Engineer: How does a binder grip a surface where acidic side chains sit among hydrophobic helix residues and an exposed stretch of strand backbone? That is the problem for a nanobody at this site on D-glycero-beta-D-manno-heptose-1,7-bisphosphate 7-phosphatase from Vibrio cholerae serotype O1.

The target sequence is: MAKPAVFLDRDGVINVDHGYVHDEHDFQFIEGVFEATAALQRMGYLLVLVTNQSGIARGKFSEERFISLTQWMDWNFADNGVEFDGIYYCPHHAEHGIGQYKEECDCRKPKPGMFLSARDFLNIDMANSVMVGDKAEDMMAAEAAGVGTKILVRTGKPITEQGEALATVVLDSIRDVPHYLLRVKK

The starting nanobody is: EVQLVESGGGLVQPGRSLTLSCAASGFTSDRVWMGWYRQAPGKQRELVAAILGKSVFYADSVKGRFTISRDNAKNSIYLQMNSLRPEDTALYYCARLAESTSSGELVWGQGTQVTVSS

This is the structural model for those sequences.
């Protein structure tokens, strides 16, 4: 049976968006994120990270630096009883990419490629799934992928009119997502 | 010290399959990132597939054809390569993150050659 997922952006949802965050010392977990993701996991959702990492494309930090940070992040979630079912990132940028990362790809949000890859590998019920993001491009990618619930949070970039128009709901933080879902999905 | 030993490379015709293996000496777990890179002549080394916990990654060029898996009991990862194409020709390297610090350094195997030609 296909299972629903909560797709999560990283910057502005999981961690404070300081711009091109690539160092553990700069990675500040959003308050309540571990409790929220644990609750979502207990509700039966797969947890899937989907993040644009154009800093790799632009040469701001190496892909290996990103991988190391991601392993450290994974350990922190594991220490709090949370396991991701998928971690997807896009290292490309068609215009500003350097070398192998200069590519017109299908994975960079607002394109849905990361969501579709997760769908296929994890057998995800997209219509009953949720995206939590902070930008219009997060809402656009989720809509293009057929994700049924699109949540925009205020913990990242300022909310835009385009993002708000596409979102199912705007919440203050990922910490509010489990309570919202319990109210509307049952 | 962790050492990585790749095996399973060879010369095959287009459309055939190969399985690459990478055995790690020393400690590893599913909480340690491991991956397969490849380097074709004259090109930069590129990440092909990776695994961390339940999460897997594939480069777009290999999605649907290659499958990465991990066997913790054998301290090994595998790359099942189906429907091989001439452009898959490369030296394939196993890699994992070094354990000493959070620096982002990788430990590399010696590589195993895969050649796909008619």
């Amino acid at each position: 049976m296909a299972k629903p997922a909560v797709f999560l952006d990283r910057d502005g949802v999981i961690n404070v968006d300081h711009g091109y965050v690539h160092d553990e010392h700069d990675f500040q977990f959003i308050e309540g994120v571990f409790e929220a993701t644990a609750a979502l996991q207990r509700m039966g959702y797969l947890l899937v990270l989907v993040t644009n990492q154009s800093g790799i494309a632009r040469g701001k930090f190496s892909e290996e630096r990103f991988i190391s940070l991601t392993q450290w992040m994974d350990w922190n979630f594991a220490d709090n009883g949370v396991e991701f079912d998928g971690i997807y990132y896009c290292p490309h940028h068609a215009e500003h990419g350097i070398g192998q990362y200069k590519e017109e790809c299908d994975c960079r949000k607002p394109k849905p490629g990361m969501f579709l890859s997760a769908r296929d590998f994890l057998n995800i019920d997209m219509a009953n799934s949720v995206m939590v993001g902070d930008k219009a491009e997060d809402m656009m990618a989720a809509e293009a992928a057929g994700v049924g619930t699109k949540i925009l949070v205020r913990t990242g970039k300022p909310i835009t009119e385009q993002g708000e128009a596409l979102a199912t709901v705007v919440l203050d933080s990922i910490r509010d997502v489990p309570h919202y879902l319990l109210r509307v999905k049952k | 010290e962790v050492q990585l030993v790749e095996s399973g490379g060879g010369l095959v015709q287009p459309g055939r399959s190969l399985t690459l293996s990478c055995a790690a000496s020393g400690f590893t777990s599913d909480r340690v990132w491991m991956g397969w890179y490849r380097q074709a002549p004259g090109k930069q080394r590129e990440l092909v597939a990776a695994i961390l916990g339940k999460s897997v990654f594939y480069a777009d060029s290999v999605k649907g054809r290659f499958t990465i898996s991990r066997d913790n009991a054998k301290n090994s990862i595998y790359l099942q390569m189906n429907s091989l194409r001439p452009e898959d020709t490369a030296l394939y390297y196993c890699a994992r993150l070094a354990e000493s610090t959070s620096s982002g350094e990788l430990v590399w195997g010696q590589g195993t050659q895969v050649t796909v030609s008619s």

Analyst: Every structure here is modelled, and every binding outcome is a prediction rather than a measurement. Numbering runs sequentially along each chain, without an antibody scheme. Each mutant is compared with the baseline, the best design so far.

Engineer: Imagine changing only leucine 106 to phenylalanine, in the binder's CDR3. How does affinity compare?

Analyst: Predicted affinity is roughly unchanged, so the baseline stays. Either side chain rests against target Glu64. Binder Thr101 gains contacts with target Arg65, Trp72 and Trp75, while binder Tyr37 loses its hydrogen bond to Glu64.

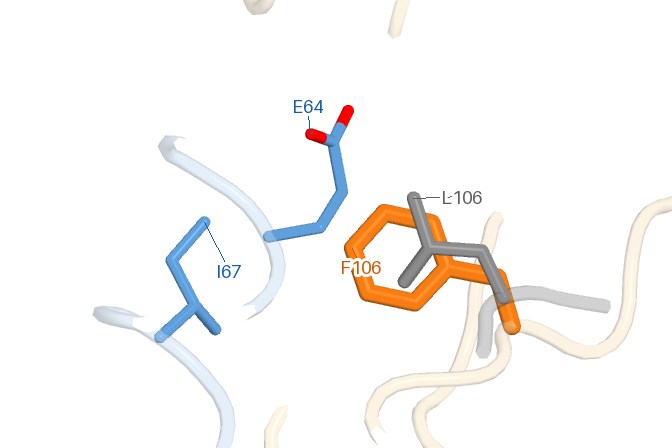
Leucine 106 to phenylalanine near target Glu64 and Ile67, with the old side chain gray, the new one orange and target residues blue. In every panel, a dashed line is a polar contact in that particular model; the description keeps to bonds found in a majority of the models.

Engineer: Does tryptophan 33 to phenylalanine, in CDR1, outperform the baseline?

Analyst: No, it is predicted to underperform and is dropped. The smaller ring keeps the contact with target Ile67 and the backbone hydrogen bond to target Gln71. The cost may be indirect, since binder Tyr37 and Leu52 lose their respective contacts with target Glu64 and Asp74.

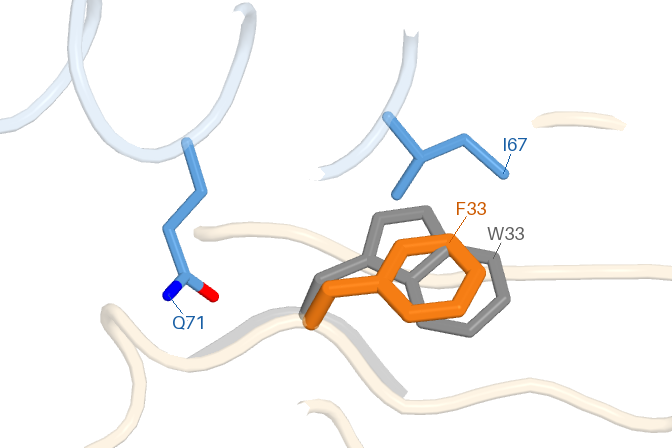
Tryptophan 33 to phenylalanine beside target Ile67 and Gln71.

Engineer: Is tryptophan 33 to phenylalanine favourable when paired with leucine 97 to glycine in CDR3?

Analyst: Yes, slightly favourable in the predictions, and the pair becomes the baseline. Leu97 lies against target Ile67, Ser68 and Gln71, whereas glycine only grazes Gln71, to which binder Ala98 gains a backbone hydrogen bond. Because Phe33 alone does worse, glycine appears to help in this setting, perhaps by letting the loop settle differently.

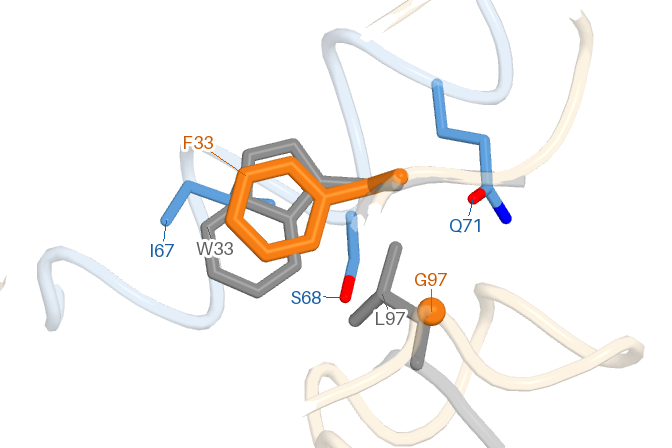
Tryptophan 33 to phenylalanine and leucine 97 to glycine, with target Ile67, Ser68 and Gln71.

Engineer: Suppose CDR3 takes threonine 101 to serine and glycine 104 to tyrosine. What happens to affinity?

Analyst: Predicted affinity is probably lower, so neither is kept. Thr101 hydrogen-bonds to target Glu24 and Arg65 and nestles against Ser68, Trp72 and Trp75, a patch that serine hardly reaches. Tyr104 adds hydrogen bonds to target Glu24 and Ser68, where glycine makes little contact. These may not repay the loss, though the two substitutions cannot be judged separately.

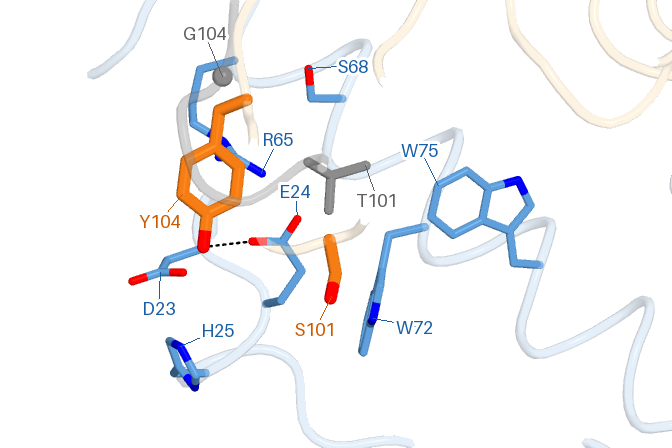
Threonine 101 to serine and glycine 104 to tyrosine, with target residues including Glu24, Arg65, Ser68, Trp72 and Trp75.

Engineer: Is it fair to say that alanine 98 to threonine, also in CDR3, beats the baseline?

Analyst: No, computed binding is on par, and alanine stays. The hydrogen bond to target Gln71 involves backbone and survives the swap. Binder Lys54 gains a salt bridge to target Glu83, while binder Thr101 loses contact with target Trp72 and Trp75, possibly an even trade.

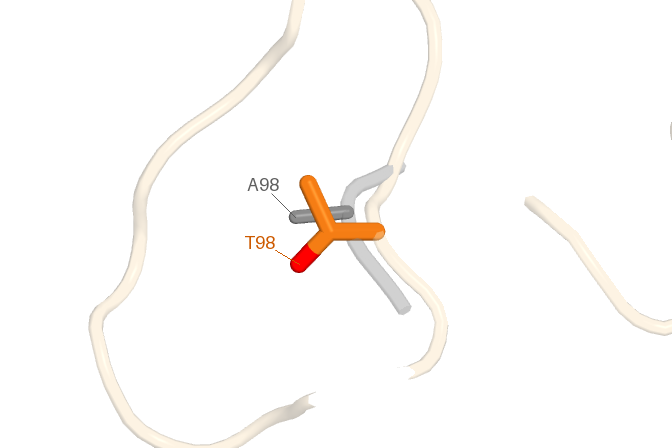
Alanine 98 to threonine, with no target residue close enough to be drawn.

Engineer: Is it favourable to combine alanine 98 to threonine with threonine 101 to valine?

Analyst: The prediction is neutral, leaving the baseline as it is. Valine gives up the hydrogen bond to target Glu24 but still fits against Ser68, Trp72 and Trp75. It shares threonine's branched shape, which suggests that shape matters more here than the hydroxyl.

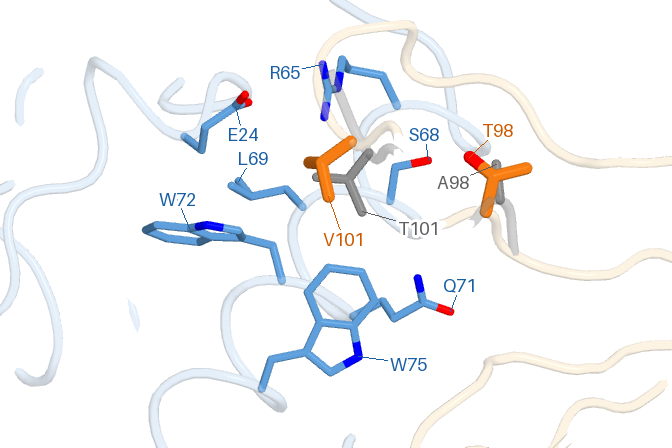
Alanine 98 to threonine and threonine 101 to valine, with target residues including Glu24, Ser68, Gln71, Trp72 and Trp75.

Engineer: Picture the baseline with just phenylalanine 33 to tryptophan. How does it compare?

Analyst: Modelled affinity is comparable, so the baseline holds. The larger ring adds contact with target Glu64 and Gln71 and a hydrogen bond to Ser68. However, the pose shifts, and binder Arg31 trades its salt bridge with target Asp74 for one with Asp79. Tryptophan's earlier advantage seems to depend on its surroundings.

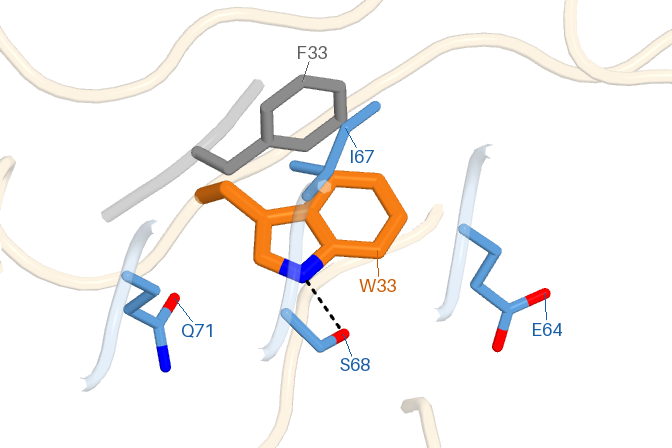
Phenylalanine 33 to tryptophan among target Glu64, Ile67, Ser68 and Gln71.

Engineer: Take valine 32 to isoleucine, phenylalanine 33 to tryptophan, phenylalanine 57 to asparagine and leucine 106 to phenylalanine together. Does that mutant outperform the baseline?

Analyst: Yes, it is predicted to bind better, and all four carry forward. In CDR2, Phe57 only brushes target Tyr89, whereas the amide of Asn57 hydrogen-bonds to the strand backbone at target Ile87. Phe106 reaches target Ile67 as well as Glu64, and binder Tyr37 regains its bond to Glu64. Contacts at CDR1 positions 32 and 33 are unchanged. This comparison alone cannot divide the credit.

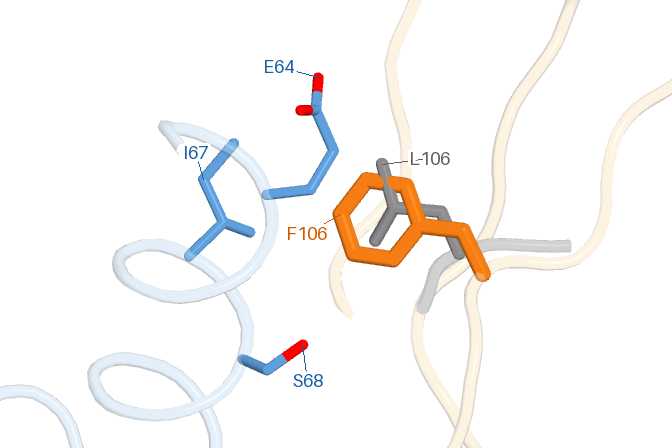
Leucine 106 to phenylalanine beside target Glu64, Ile67 and Ser68.

Engineer: Is glycine 97 to alanine a favourable change?

Analyst: Yes, predicted binding improves slightly, and alanine joins the baseline. It lightly touches target Ile67 and Ser68 in addition to Gln71, and binder Arg31 gains contact with target Ala78, although some framework hydrogen bonds disappear. The methyl group may fill a little space or steady the loop.

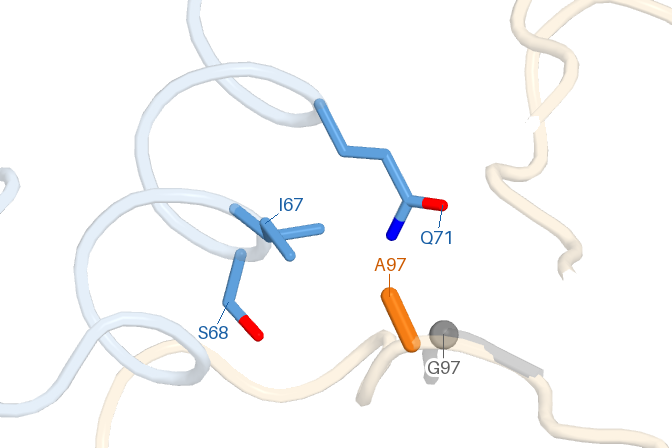
Glycine 97 to alanine facing target Ile67, Ser68 and Gln71.

Engineer: Imagine tryptophan 33 to glutamine with lysine 54 to tyrosine in CDR2. Where does affinity go?

Analyst: Far lower in the predictions, and the pair is dropped. In the baseline, Trp33 leans on target Ile67 and Lys54 forms a salt bridge with target Asp85. Removing that aromatic surface and that positive charge plausibly hurts, but the mutant cannot be placed reliably on the target, so its contacts are unknown.

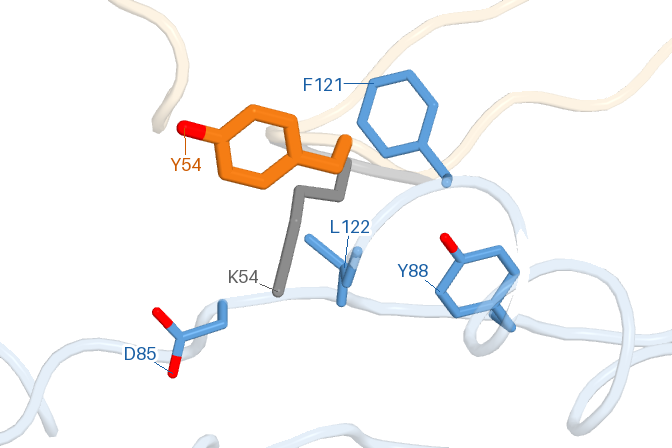
Lysine 54 to tyrosine, with the old binder laid onto the new pose, near target Asp85, Tyr88, Phe121 and Leu122.

Engineer: Does alanine 97 to leucine with phenylalanine 106 to leucine beat the baseline?

Analyst: No, it is expected to bind more weakly and is set aside. Leu97 presses more fully against target Ile67, Ser68 and Gln71, but Leu106 falls short of Ile67. Binder Ala98 and Thr101 also lose their backbone hydrogen bonds to target Gln71 and Arg65. Either substitution could contribute.

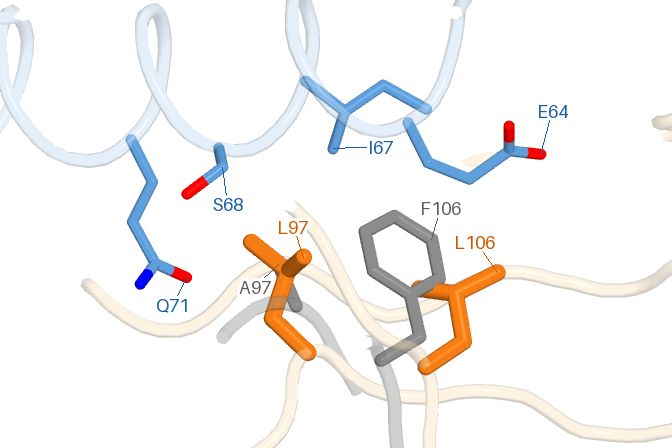
Alanine 97 to leucine and phenylalanine 106 to leucine, with target Glu64, Ile67, Ser68 and Gln71.

Engineer: Would aspartate 30 to glutamate, in CDR1, be favourable?

Analyst: It is predicted to be neutral, so aspartate remains. Asp30 scarcely meets target Asp74, while the longer glutamate brings its negative charge near target Glu83. Any repulsion appears small or offset elsewhere.

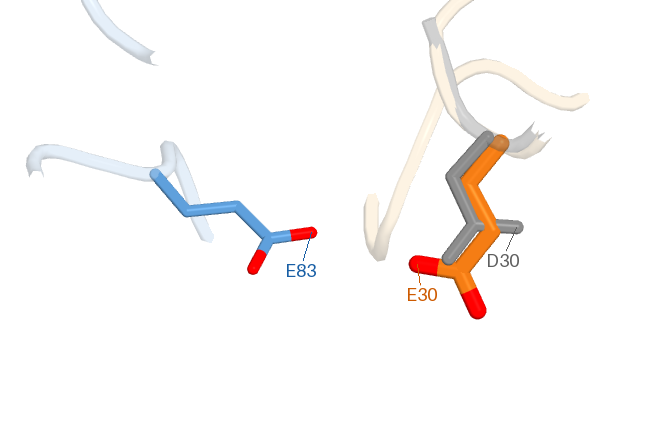
Aspartate 30 to glutamate near target Glu83.

Engineer: Consider arginine 31 to lysine, tryptophan 33 to tyrosine, serine 55 to histidine and threonine 101 to glutamate, spanning all three CDRs. How does affinity compare?

Analyst: Computed affinity is far lower, and none is kept. Lys31 lacks arginine's salt bridges to target Asp74 and Glu83. Glu101 finds no stable contact, perhaps repelled by target Glu24, which threonine touches. Tyr33 and His55 preserve their predecessors' contacts, with histidine adding target Tyr88, but binder Asn57 loses its bond to target Ile87. No single substitution can take the blame.

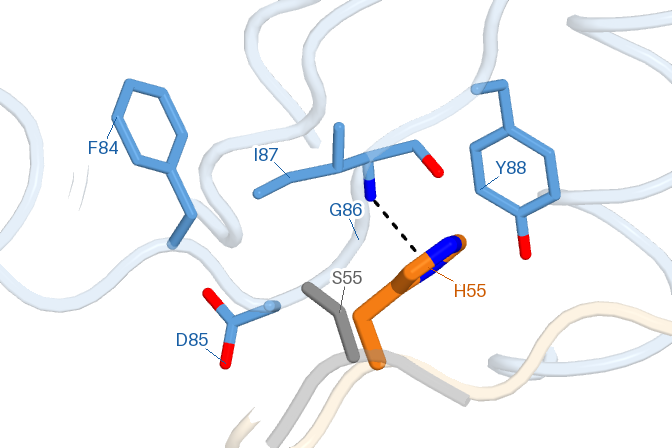
Serine 55 to histidine alongside target Phe84, Asp85, Gly86, Ile87 and Tyr88.

Engineer: Does asparagine 57 to phenylalanine on its own outperform the baseline?

Analyst: No, it underperforms in the predictions, so asparagine stays. The ring cannot hydrogen-bond to the backbone of target Ile87 and finds no lasting contact instead. This isolates position 57 and suggests that a polar partner suits that strand better than hydrophobic bulk.

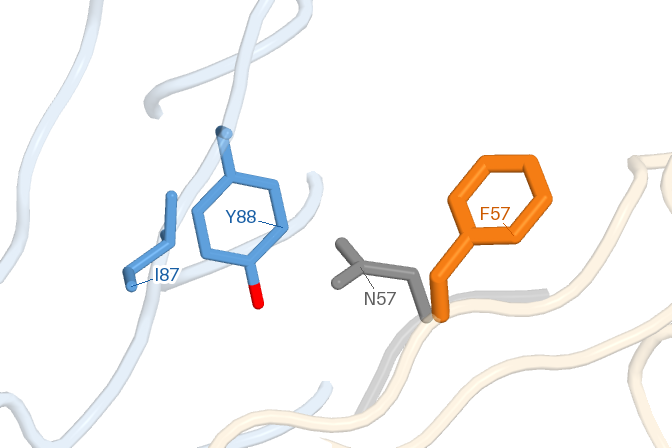
Asparagine 57 to phenylalanine near target Ile87 and Tyr88.

Engineer: Is alanine 97 to leucine favourable by itself?

Analyst: It is neutral for predicted binding, and alanine is retained. Leucine's fuller contact with target Ile67, Ser68 and Gln71 may balance the backbone hydrogen bonds lost at binder Ala98 and Thr101. Since also changing Phe106 to leucine does worse, that ring appears useful in this setting, despite making no difference in the starting design.

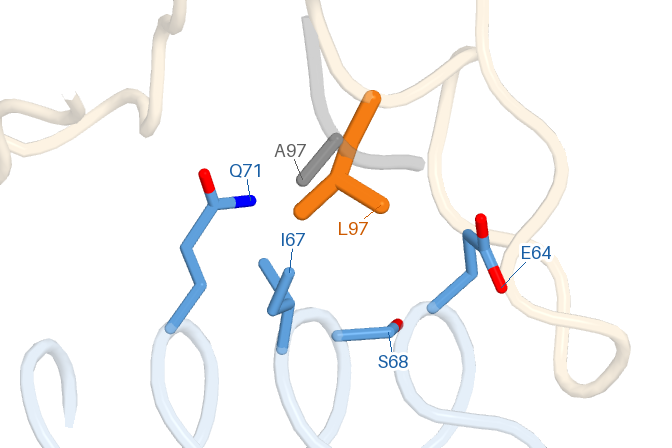
Alanine 97 to leucine with target Glu64, Ile67, Ser68 and Gln71.

Engineer: Which design ranks highest overall?

Analyst: The one that differs from the start by valine 32 to isoleucine, phenylalanine 57 to asparagine, leucine 97 to alanine and leucine 106 to phenylalanine. It is predicted to bind far better than the start, with a confidently modelled interface.

Its sequence is: EVQLVESGGGLVQPGRSLTLSCAASGFTSDRIWMGWYRQAPGKQRELVAAILGKSVNYADSVKGRFTISRDNAKNSIYLQMNSLRPEDTALYYCARAAESTSSGEFVWGQGTQVTVSS

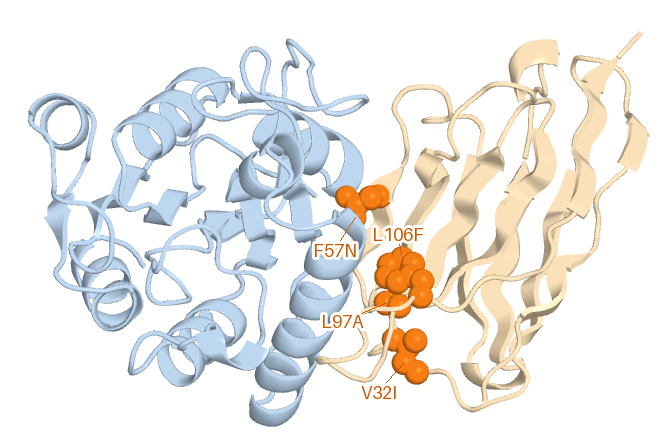
The whole final complex, with the target pale blue, the binder pale orange and side chains that differ from the start as orange spheres.

Engineer: What does this target want from a binder?

Analyst: The predictions favour designs with positive charges facing the acidic patch: binder Arg31 against target Asp74 and Glu83, and binder Lys54 against target Asp85. Along the strand, they favour small polar side chains, binder Ser55 and Asn57, bonded to the backbone of target Ile87. Of these four positions, only 57 is varied alone.

On the helix, they favour aromatic rings at binder positions 33 and 106 against target Ile67, though the benefit depends on context. A branched threonine or valine at 101 suits the patch around target Trp72. At 97, alanine edges out glycine, and leucine offers nothing more.

They argue against phenylalanine at 57, and against combinations that remove the salt bridges at 31 or 54 or put glutamate, and probably serine, at 101. Extra contact at one position does not guarantee stronger predicted binding when interactions elsewhere are lost.